# Designing an antibody Fv against a DUF1707 domain-containing protein

The target, a DUF1707 domain-containing protein: MNDDFENQTGPKGRARILERLDKMVTLGRVTETEAARLRAAADMDQFDDAVRSIRVRHAGARLDAAVEGGQMTQEEADAYLERLGKGEHPRSLRTHLSKLHPRSHT

The starting Fv, numbered sequentially along each chain: VH: EVQLLESGGGLVQPGGSLRLSCAASGFTISTYYVSWVRQAPGKGLEWVSAIERFLKVTYYADSVKGRFTISRDNSKNTLYLQMNSLRAEDTAVYYCAKDISYSDKGIFWGQGTLVTVSS VL: DIVMTQSPDSLAVSLGERATINCKSSQSLFNSDYGKNALAWYQQKPGQPPKLLIYWASKRASGVPDRFSGSGSGTDFTLTISSLQAEDVAVYYCQQYFDPPYTFGQGTKVEIK

Here is the predicted structure of the unmutated complex.
């Protein structure tokens, strides 16, 4: 699954996200409430928090599926999402998680 | 075992304040979307407020916006609802609830705590 | 906000007969990340908290009897009790969890005819 927000930081990243926002809503990648919060953000901190919430939602769906499929534990998925919510880089966390549970099943 | 325990309800006069607590056990409260839902006597369920997992992003029903504040203390694994400027129509049983995940055992509800706003 | 509308408001059904409750949302509830509709059904008996019956529109929660089933997609959803039992007398609520605020339907009271 693509991370629609990867490498979209700072004022230039904000402008690019806002340019594409209507299309992302039409495609179902962003909800109406999420879009409204992004547009209404008063500063970069609020904007970044709103983006992080969407990224956590997107990653959560992938991690929830992985837990259901026996590829990881709920505790491991929760730890990944917590780090993502704090702004840590998703790729490094994904690498860690795949190493921890290649055979977590049954 | 997942458990949610609400407390802090009681009788309060209109215009008063009250803080509800929801202590979570069996899971880490910051890893889930958690919410307050209320039910006035003889009425249906009304979603009140929620806080996103890991984040300070909060949501409020229009009926409580500006008067209620949701918060979370991760060190105590506890969700709070600060209720100010209470009105008679805020009289309800208040439940806290943990959101669904694909792999979880579903949404869990506490037993509720009664808030009565009356002269 | 997504508006959830249940019908009927109340329903009287004979023991052993089928009960059908409808729920309509003002927007599609299809979550493309999960490939499923973000709709839940709850049962609430007097003096008790709500109990989850169905999530993702059609998935039965643990411990829920087979006579409860959910169906539908997009904006139109149905809870079916295939053979009503005495213990099924309750109020039933649908809830969307697609977009905050995660709103509820107004409820449907089910009674024995």
């Amino acid at each position: 699954m693509n991370d629609d927000f990867e490498n979209q930081t700072g004022p230039k990243g904000r402008a690019r996200i806002l340019e594409r926002l209507d299309k992302m809503v039409t495609l179902g990648r962003v909800t109406e409430t999420e879009a409204a919060r992004l547009r209404a953000a008063a500063d970069m901190d609020q904007f970044d928090d709103a983006v992080r919430s969407i990224r956590v939602r997107h990653a959560g769906a992938r991690l929830d599926a992985a837990v259901e499929g026996g590829q990881m534990t709920q505790e491991e998925a929760d730890a990944y999402l917590e780090r993502l919510g704090k702004g840590e880089h998703p790729r490094s966390l994904r690498t860690h998680l795949s190493k921890l549970h290649p055979r977590s099943h049954t | 075992e997942v458990q949610l325990l609400e407390s802090g309800g009681g009788l309060v006069q209109p215009g008063g304040s009250l803080r509800l607590s929801c202590a979570a056990s069996g899971f880490t409260i910051s890893t889930y979307y958690v919410s307050w839902v209320r039910q006035a006597p003889g009425k249906g369920l009304e979603w009140v407020s929620a806080i996103e997992r890991f984040l300070k992003v909060t949501y409020y029903a229009d009926s409580v916006k500006g008067r209620f504040t949701i918060s979370r203390d991760n060190s105590k694994n506890t969700l709070y609802l600060q209720m100010n400027s209470l009105r008679a129509e805020d009289t309800a049983v208040y439940y806290c609830a943990k959101d669904i995940s694909y792999s979880d055992k579903g949404i869990f509800w506490g037993q509720g705590t009664l808030v009565t706003v009356s002269s | 906000d997504i508006v959830m509308t249940q019908s009927p408001d109340s329903l009287a059904v004979s023991l052993g007969e089928r009960a059908t409750i409808n729920c309509k949302s003002s927007q599609s509830l299809f979550n493309s990340d999960y490939g499923k509709n973000a709709l839940a059904w709850y049962q609430q008996k007097p003096g008790q908290p709500p109990k989850l019956l169905i999530y993702w529109a059609s998935k039965r929660a643990s411990g829920v009897p087979d006579r409860f089933s959910g169906s539908g997609s997009g904006t139109d959803f149905t809870l079916t009790i295939s053979s009503l039992q005495a213990e099924d007398v309750a109020v039933y609520y649908c809830q969307q969890y697609f977009d905050p605020p995660y709103t509820f339907g107004q409820g449907t009271k089910v009674e024995i005819k």

All structures and binding outcomes here were computed predictions rather than measurements.

## CDR-H2 and CDR-L1

The first variant carried heavy Arg53Gln, replacing a CDR-H2 arginine that rested against target Val56. The predicted verdict was destabilizing for binding, so the starting design remained the current lead. The variant could not be placed reliably on the target, leaving open whether arginine's length or charge mattered.

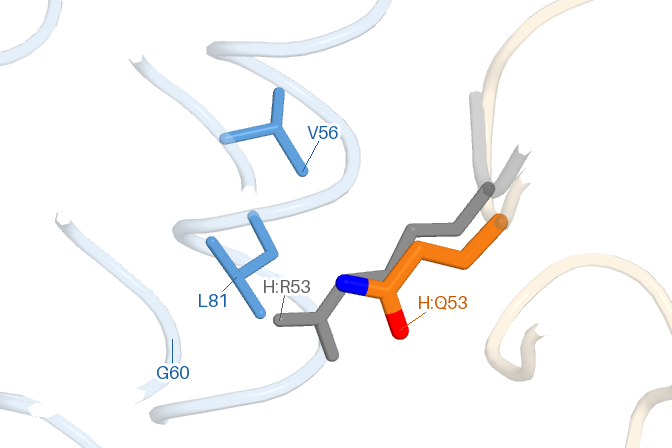
Heavy Arg53Gln with target Val56, Gly60 and Leu81, showing the old side chain in gray, the new in orange and the target's residues in blue. Only one of the repeated predictions is pictured each time, with dashes for its possible hydrogen bonds; the text counts only contacts that most of the models share.

Light Ser32Val changed a CDR-L1 serine that grazed target Gly28. Once valine was in the sequence, predicted affinity was higher, and this variant became the current lead. Valine settled against Gly28, probably because its branched, nonpolar side chain could cover the backbone that glycine leaves exposed.

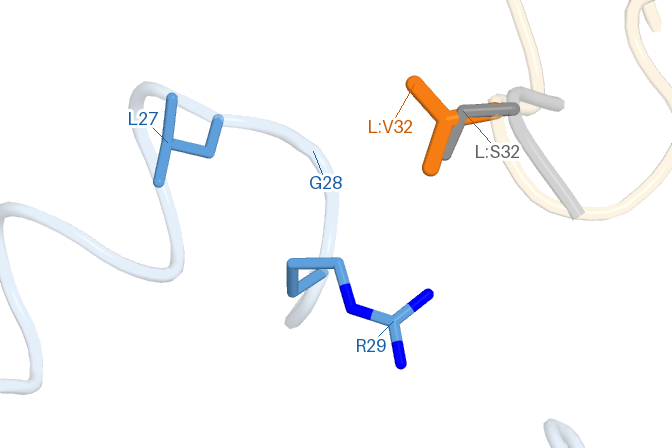
Light Ser32Val beside target Leu27, Gly28 and Arg29.

## Around target Thr31 and Thr33

Heavy Tyr59Val/light Asp99Ile altered CDR-H2 and CDR-L3 together. The tyrosine had leaned on target Thr33, while the aspartate lay against target Thr31 and Thr33, hydrogen-bonding to both and to the Thr33 backbone. The computed call was far worse. No dependable binding geometry emerged, and the pair alone could not show which mutation was responsible.

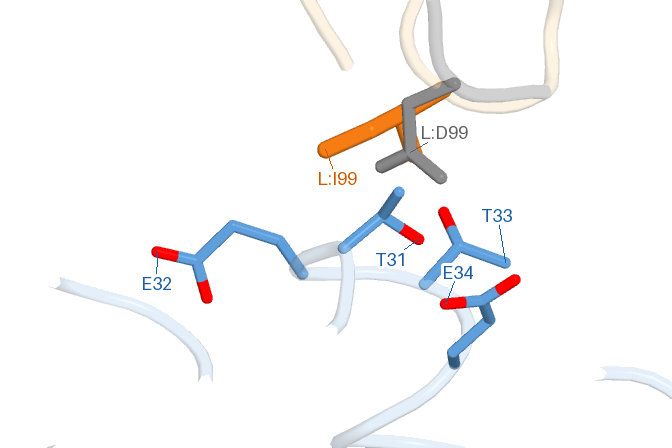
Light Asp99Ile, laid onto the earlier design's pose, with target Thr31 through Glu34.

Light Asp99Gly removed that hydrogen-bonding side chain on its own. It was expected to lower affinity sharply. Glycine only brushed target Thr31, and the heavy Glu52 hydrogen bond to target Ser53 disappeared, as did the light Asp33 salt bridge to target Arg57. These distant losses suggested that the aspartate helped position the whole Fv.

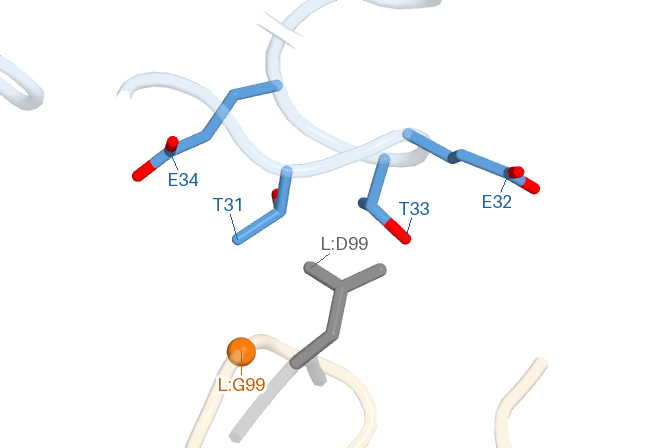
Light Asp99Gly beside target Thr31, Glu32, Thr33 and Glu34.

Light Asp99Glu kept the charge facing the threonines but lengthened the side chain by one carbon. Given this mutation, the binder was predicted to bind far worse. Its placement was uncertain. Charge alone seemed insufficient, plausibly because hydrogen bonds demand precise distances and angles.

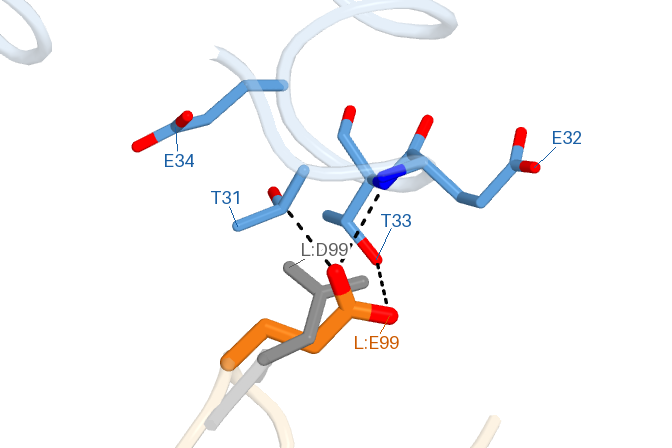
Light Asp99Glu near target Thr31 and Thr33.

Light Asp99Ser offered the same threonines a short side chain with a hydroxyl. The modelled verdict was strongly destabilizing for binding. Again no trustworthy arrangement was found. Serine can form hydrogen bonds, but presumably lacked the reach and paired oxygens of aspartate.

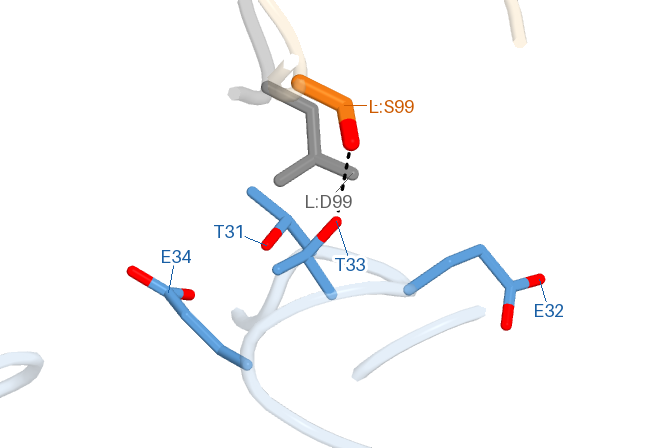
Light Asp99Ser with target Thr31 through Glu34.

Heavy Tyr59Gly removed the ring lying against target Thr33. With glycine in place, computed affinity was lower. The position kept no lasting target contact, and neighboring heavy Thr58 lost its backbone hydrogen bond to target Arg37. Tyrosine may have both covered the threonine and steadied the adjacent backbone.

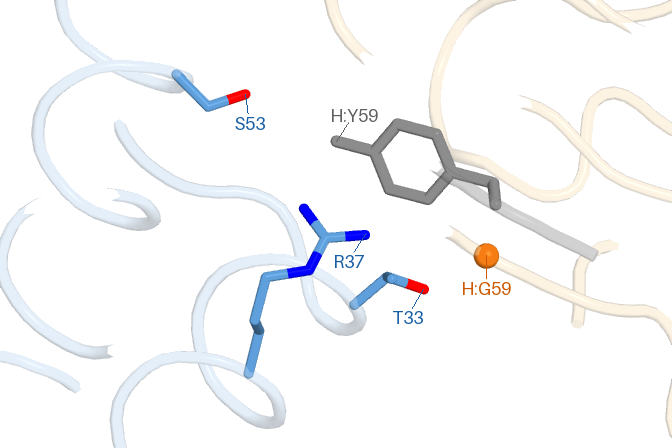
Heavy Tyr59Gly with target Thr33, Arg37 and Ser53.

Light Phe98Trp/Asp99Tyr enlarged the ring touching target Thr31 and replaced the aspartate bonded to both threonines. The predicted call was far worse. The complex could not be modelled with confidence. Losing aspartate could have explained this by itself, so the effect of tryptophan remained unknown.

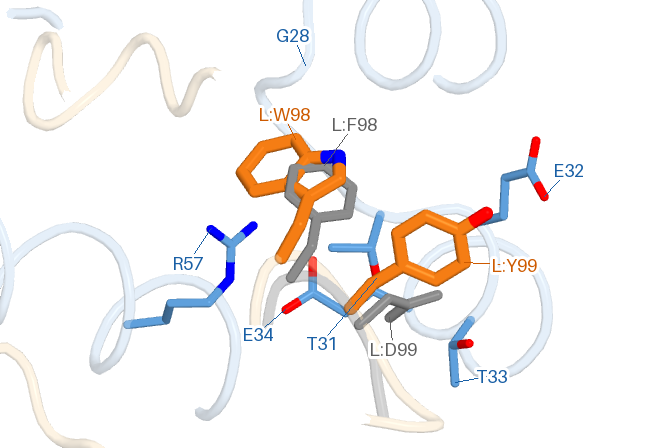
Light Phe98Trp/Asp99Tyr with target Gly28, Thr31, Thr33 and Arg57.

Light Phe98Tyr added only a hydroxyl to the ring against target Thr31. It was expected to raise affinity and joined light Val32 in the current lead. Tyrosine met the same threonine, so the contacts did not explain the gain, though a more polar ring may have suited these surroundings.

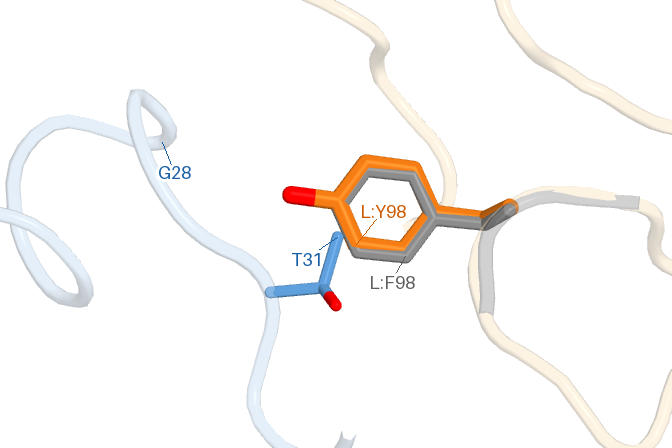
Light Phe98Tyr beside target Gly28 and Thr31.

## CDR-H3 and its neighbors along the target helices

Heavy Ser103Val/light Tyr34Trp replaced a serine that skimmed target Glu68 and a tyrosine that touched target Ala61 and hydrogen-bonded to Asp64. Given both mutations, the binder was predicted to bind worse. Valine scarcely reached target Asp64, while tryptophan covered target Gly60, Ala61 and Asp64 without the hydrogen bond. Light Pro100 also gained packing against target Thr33. The added coverage perhaps failed to repay the lost bond, although neither mutation was tested alone.

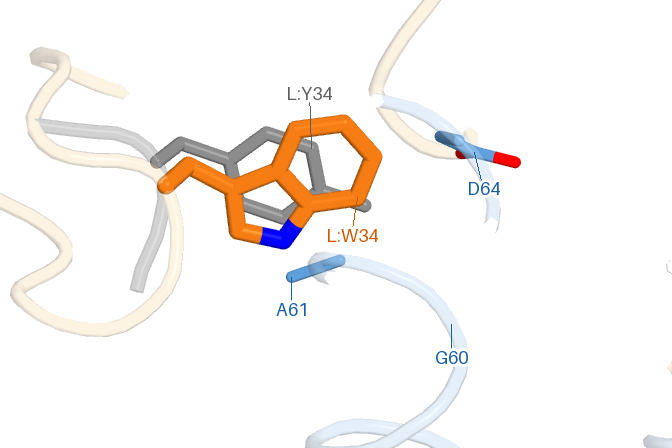
Light Tyr34Trp with target Gly60, Ala61 and Asp64.

Heavy Ser101Lys put a positive charge at a CDR-H3 position with no persistent target contact. The computed verdict was roughly neutral for binding, and the mutation was not kept. Lysine found no steady partner either, though heavy Tyr59 gained contact with target Arg37. An unpaired charge probably contributed little.

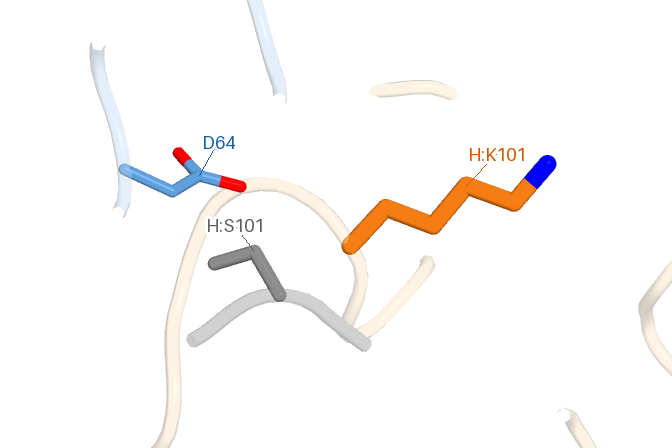
Heavy Ser101Lys shown with target Asp64.

Heavy Leu55Val/Ser103Arg shortened a CDR-H2 leucine nestled among target Arg52, Ser53, Val56 and Gly85, and replaced the serine near target Glu68. Once both were in the sequence, predicted affinity was higher, making this the current lead. Valine kept the leucine's partners except Val56. Arginine lay along target Gly60, Asp64 and Leu81 and formed salt bridges with Asp64 and Asp78. Heavy Arg53 also paired with target Asp78, and heavy Tyr102 met target Arg57. Matching these acidic residues with positive charge was a plausible cause, but the two mutations were never separated.

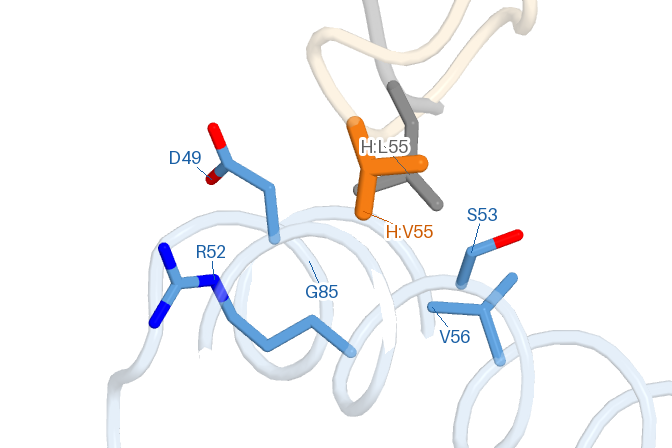
Heavy Leu55Val among target Asp49, Arg52, Ser53, Val56 and Gly85.

## Around target Arg29, Ser53 and Asp64

Light Asp33Trp replaced a CDR-L1 aspartate that formed salt bridges with target Arg29 and Arg57. The predicted call was no real difference, and the current lead stood. Tryptophan contacted target Met1, Arg29 and His58, hydrogen-bonding to His58 and the Arg29 backbone. Among other shifts, heavy Arg53 switched from target Asp78 to Asp64, and heavy Glu52 lost its bond to target Ser53. Gains and losses apparently balanced.

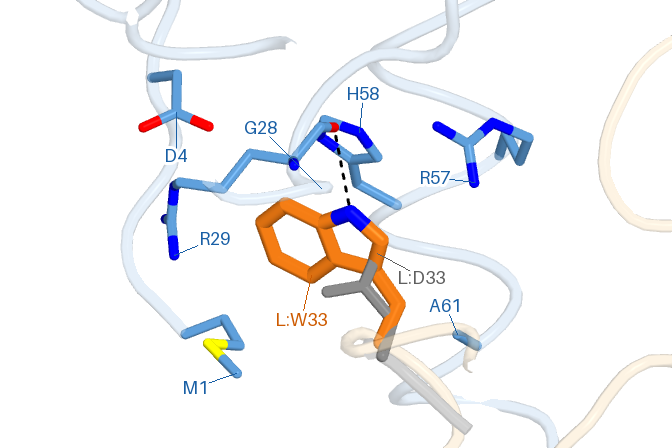
Light Asp33Trp with target Met1, Arg29, Arg57 and His58.

Heavy Val55Tyr introduced a large ring where valine sat against target Arg52, Ser53 and Gly85. It was expected to lower affinity greatly. Tyrosine retained the latter two and hydrogen-bonded to Ser53, but heavy Glu52 lost its own bond to that serine, and heavy Arg53 lost its salt bridge to target Asp78. A site that accepted leucine and valine probably could not fit the ring without disturbing its neighbors.

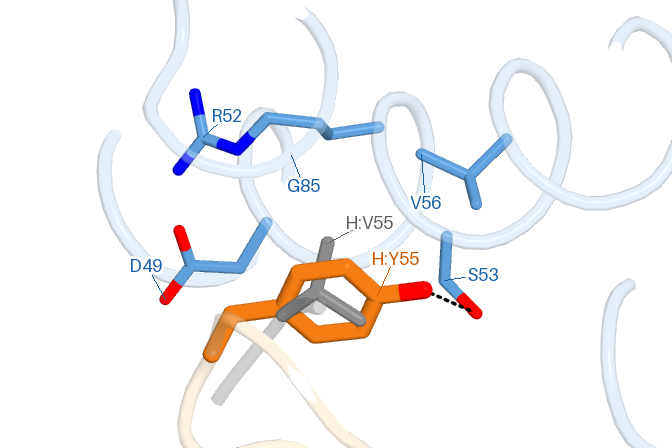
Heavy Val55Tyr among target Arg52, Ser53, Val56 and Gly85.

Heavy Tyr59Leu/light Tyr34Leu exchanged the heavy-chain ring on target Thr33 and the light-chain ring that covered target Ala61 and Asp64 and bonded to the latter. With these leucines, the binder was predicted to bind far worse. Heavy Leu59 merely grazed target Arg37, and light Leu34 kept only Ala61. Despite some new packing elsewhere, heavy Arg53, Tyr102 and Arg103 all lost contacts. Hydrophobicity alone seemed a poor substitute for tyrosine at one or both sites.

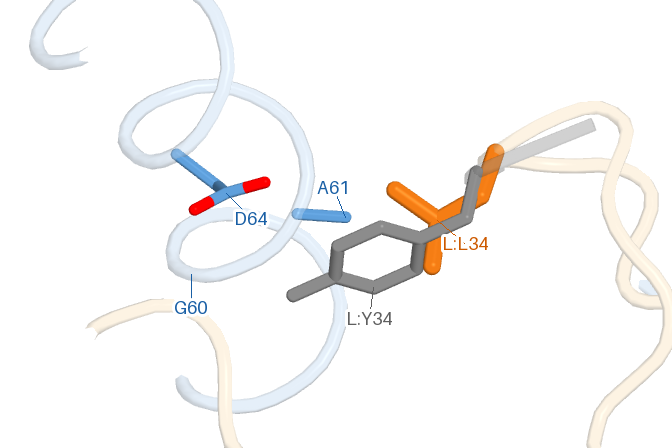
Light Tyr34Leu beside target Gly60, Ala61 and Asp64.

## CDR-H1

Heavy Tyr33Asn/Val34Met changed two residues that had no consistent contact with the target. The predicted verdict was stabilizing for binding, and both entered the current lead. Neither new residue engaged the target steadily. Elsewhere, heavy Thr31 reached target Asp78, heavy Arg103 met target Gln74, and light Pro100 settled on target Thr33. Meanwhile, heavy Arg53, Phe54 and Tyr102 lost their respective interactions with target Asp78, Val56 and Arg57. The pair may have reshaped nearby loops, but the contacts gave no clear explanation.

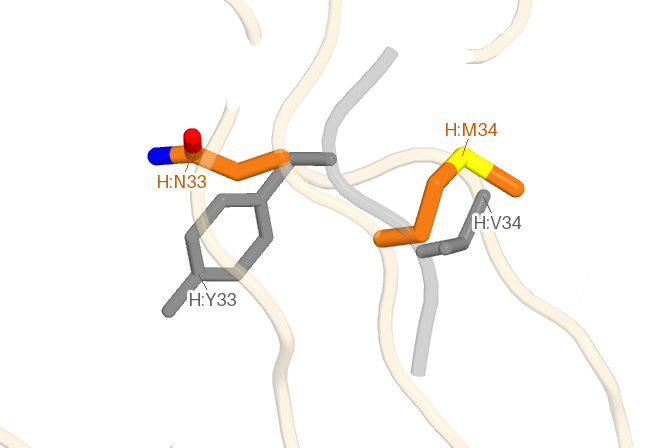
Heavy Tyr33Asn/Val34Met, with no target residue close enough to draw.

## The whole interface

That variant was the best overall, with a confidently modelled interface and far better predicted binding than the start. It carried heavy Tyr33Asn/Val34Met/Leu55Val/Ser103Arg and light Ser32Val/Phe98Tyr.

Its sequence: VH: EVQLLESGGGLVQPGGSLRLSCAASGFTISTYNMSWVRQAPGKGLEWVSAIERFVKVTYYADSVKGRFTISRDNSKNTLYLQMNSLRAEDTAVYYCAKDISYRDKGIFWGQGTLVTVSS VL: DIVMTQSPDSLAVSLGERATINCKSSQSLFNVDYGKNALAWYQQKPGQPPKLLIYWASKRASGVPDRFSGSGSGTDFTLTISSLQAEDVAVYYCQQYYDPPYTFGQGTKVEIK

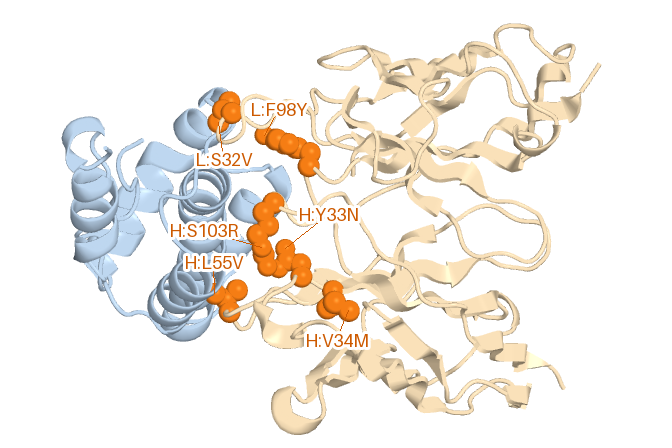
The final complex, with the target pale blue, the binder pale orange and side chains that differ from the start as orange spheres.

Above all, the predictions favored aspartate at light 99, hydrogen-bonded to target Thr31 and Thr33. Around it, they preferred tyrosine at light 98 and heavy 59, and valine at light 32 against target Gly28.

Along the helices, they favored light Tyr34 bonded to target Asp64, heavy Glu52 bonded to target Ser53, arginine at heavy 53 and a modest aliphatic side chain at heavy 55. Heavy Arg103 and the CDR-H1 mutations were supported only within pairs, and Arg103 ended against target Gln74 without its earlier salt bridges. Light 33 and heavy 101 each tolerated a very different residue.

The predictions argued against replacing light Asp99, even with glutamate, putting a bulky ring at heavy 55, or giving up the tyrosines at heavy 59 and light 34.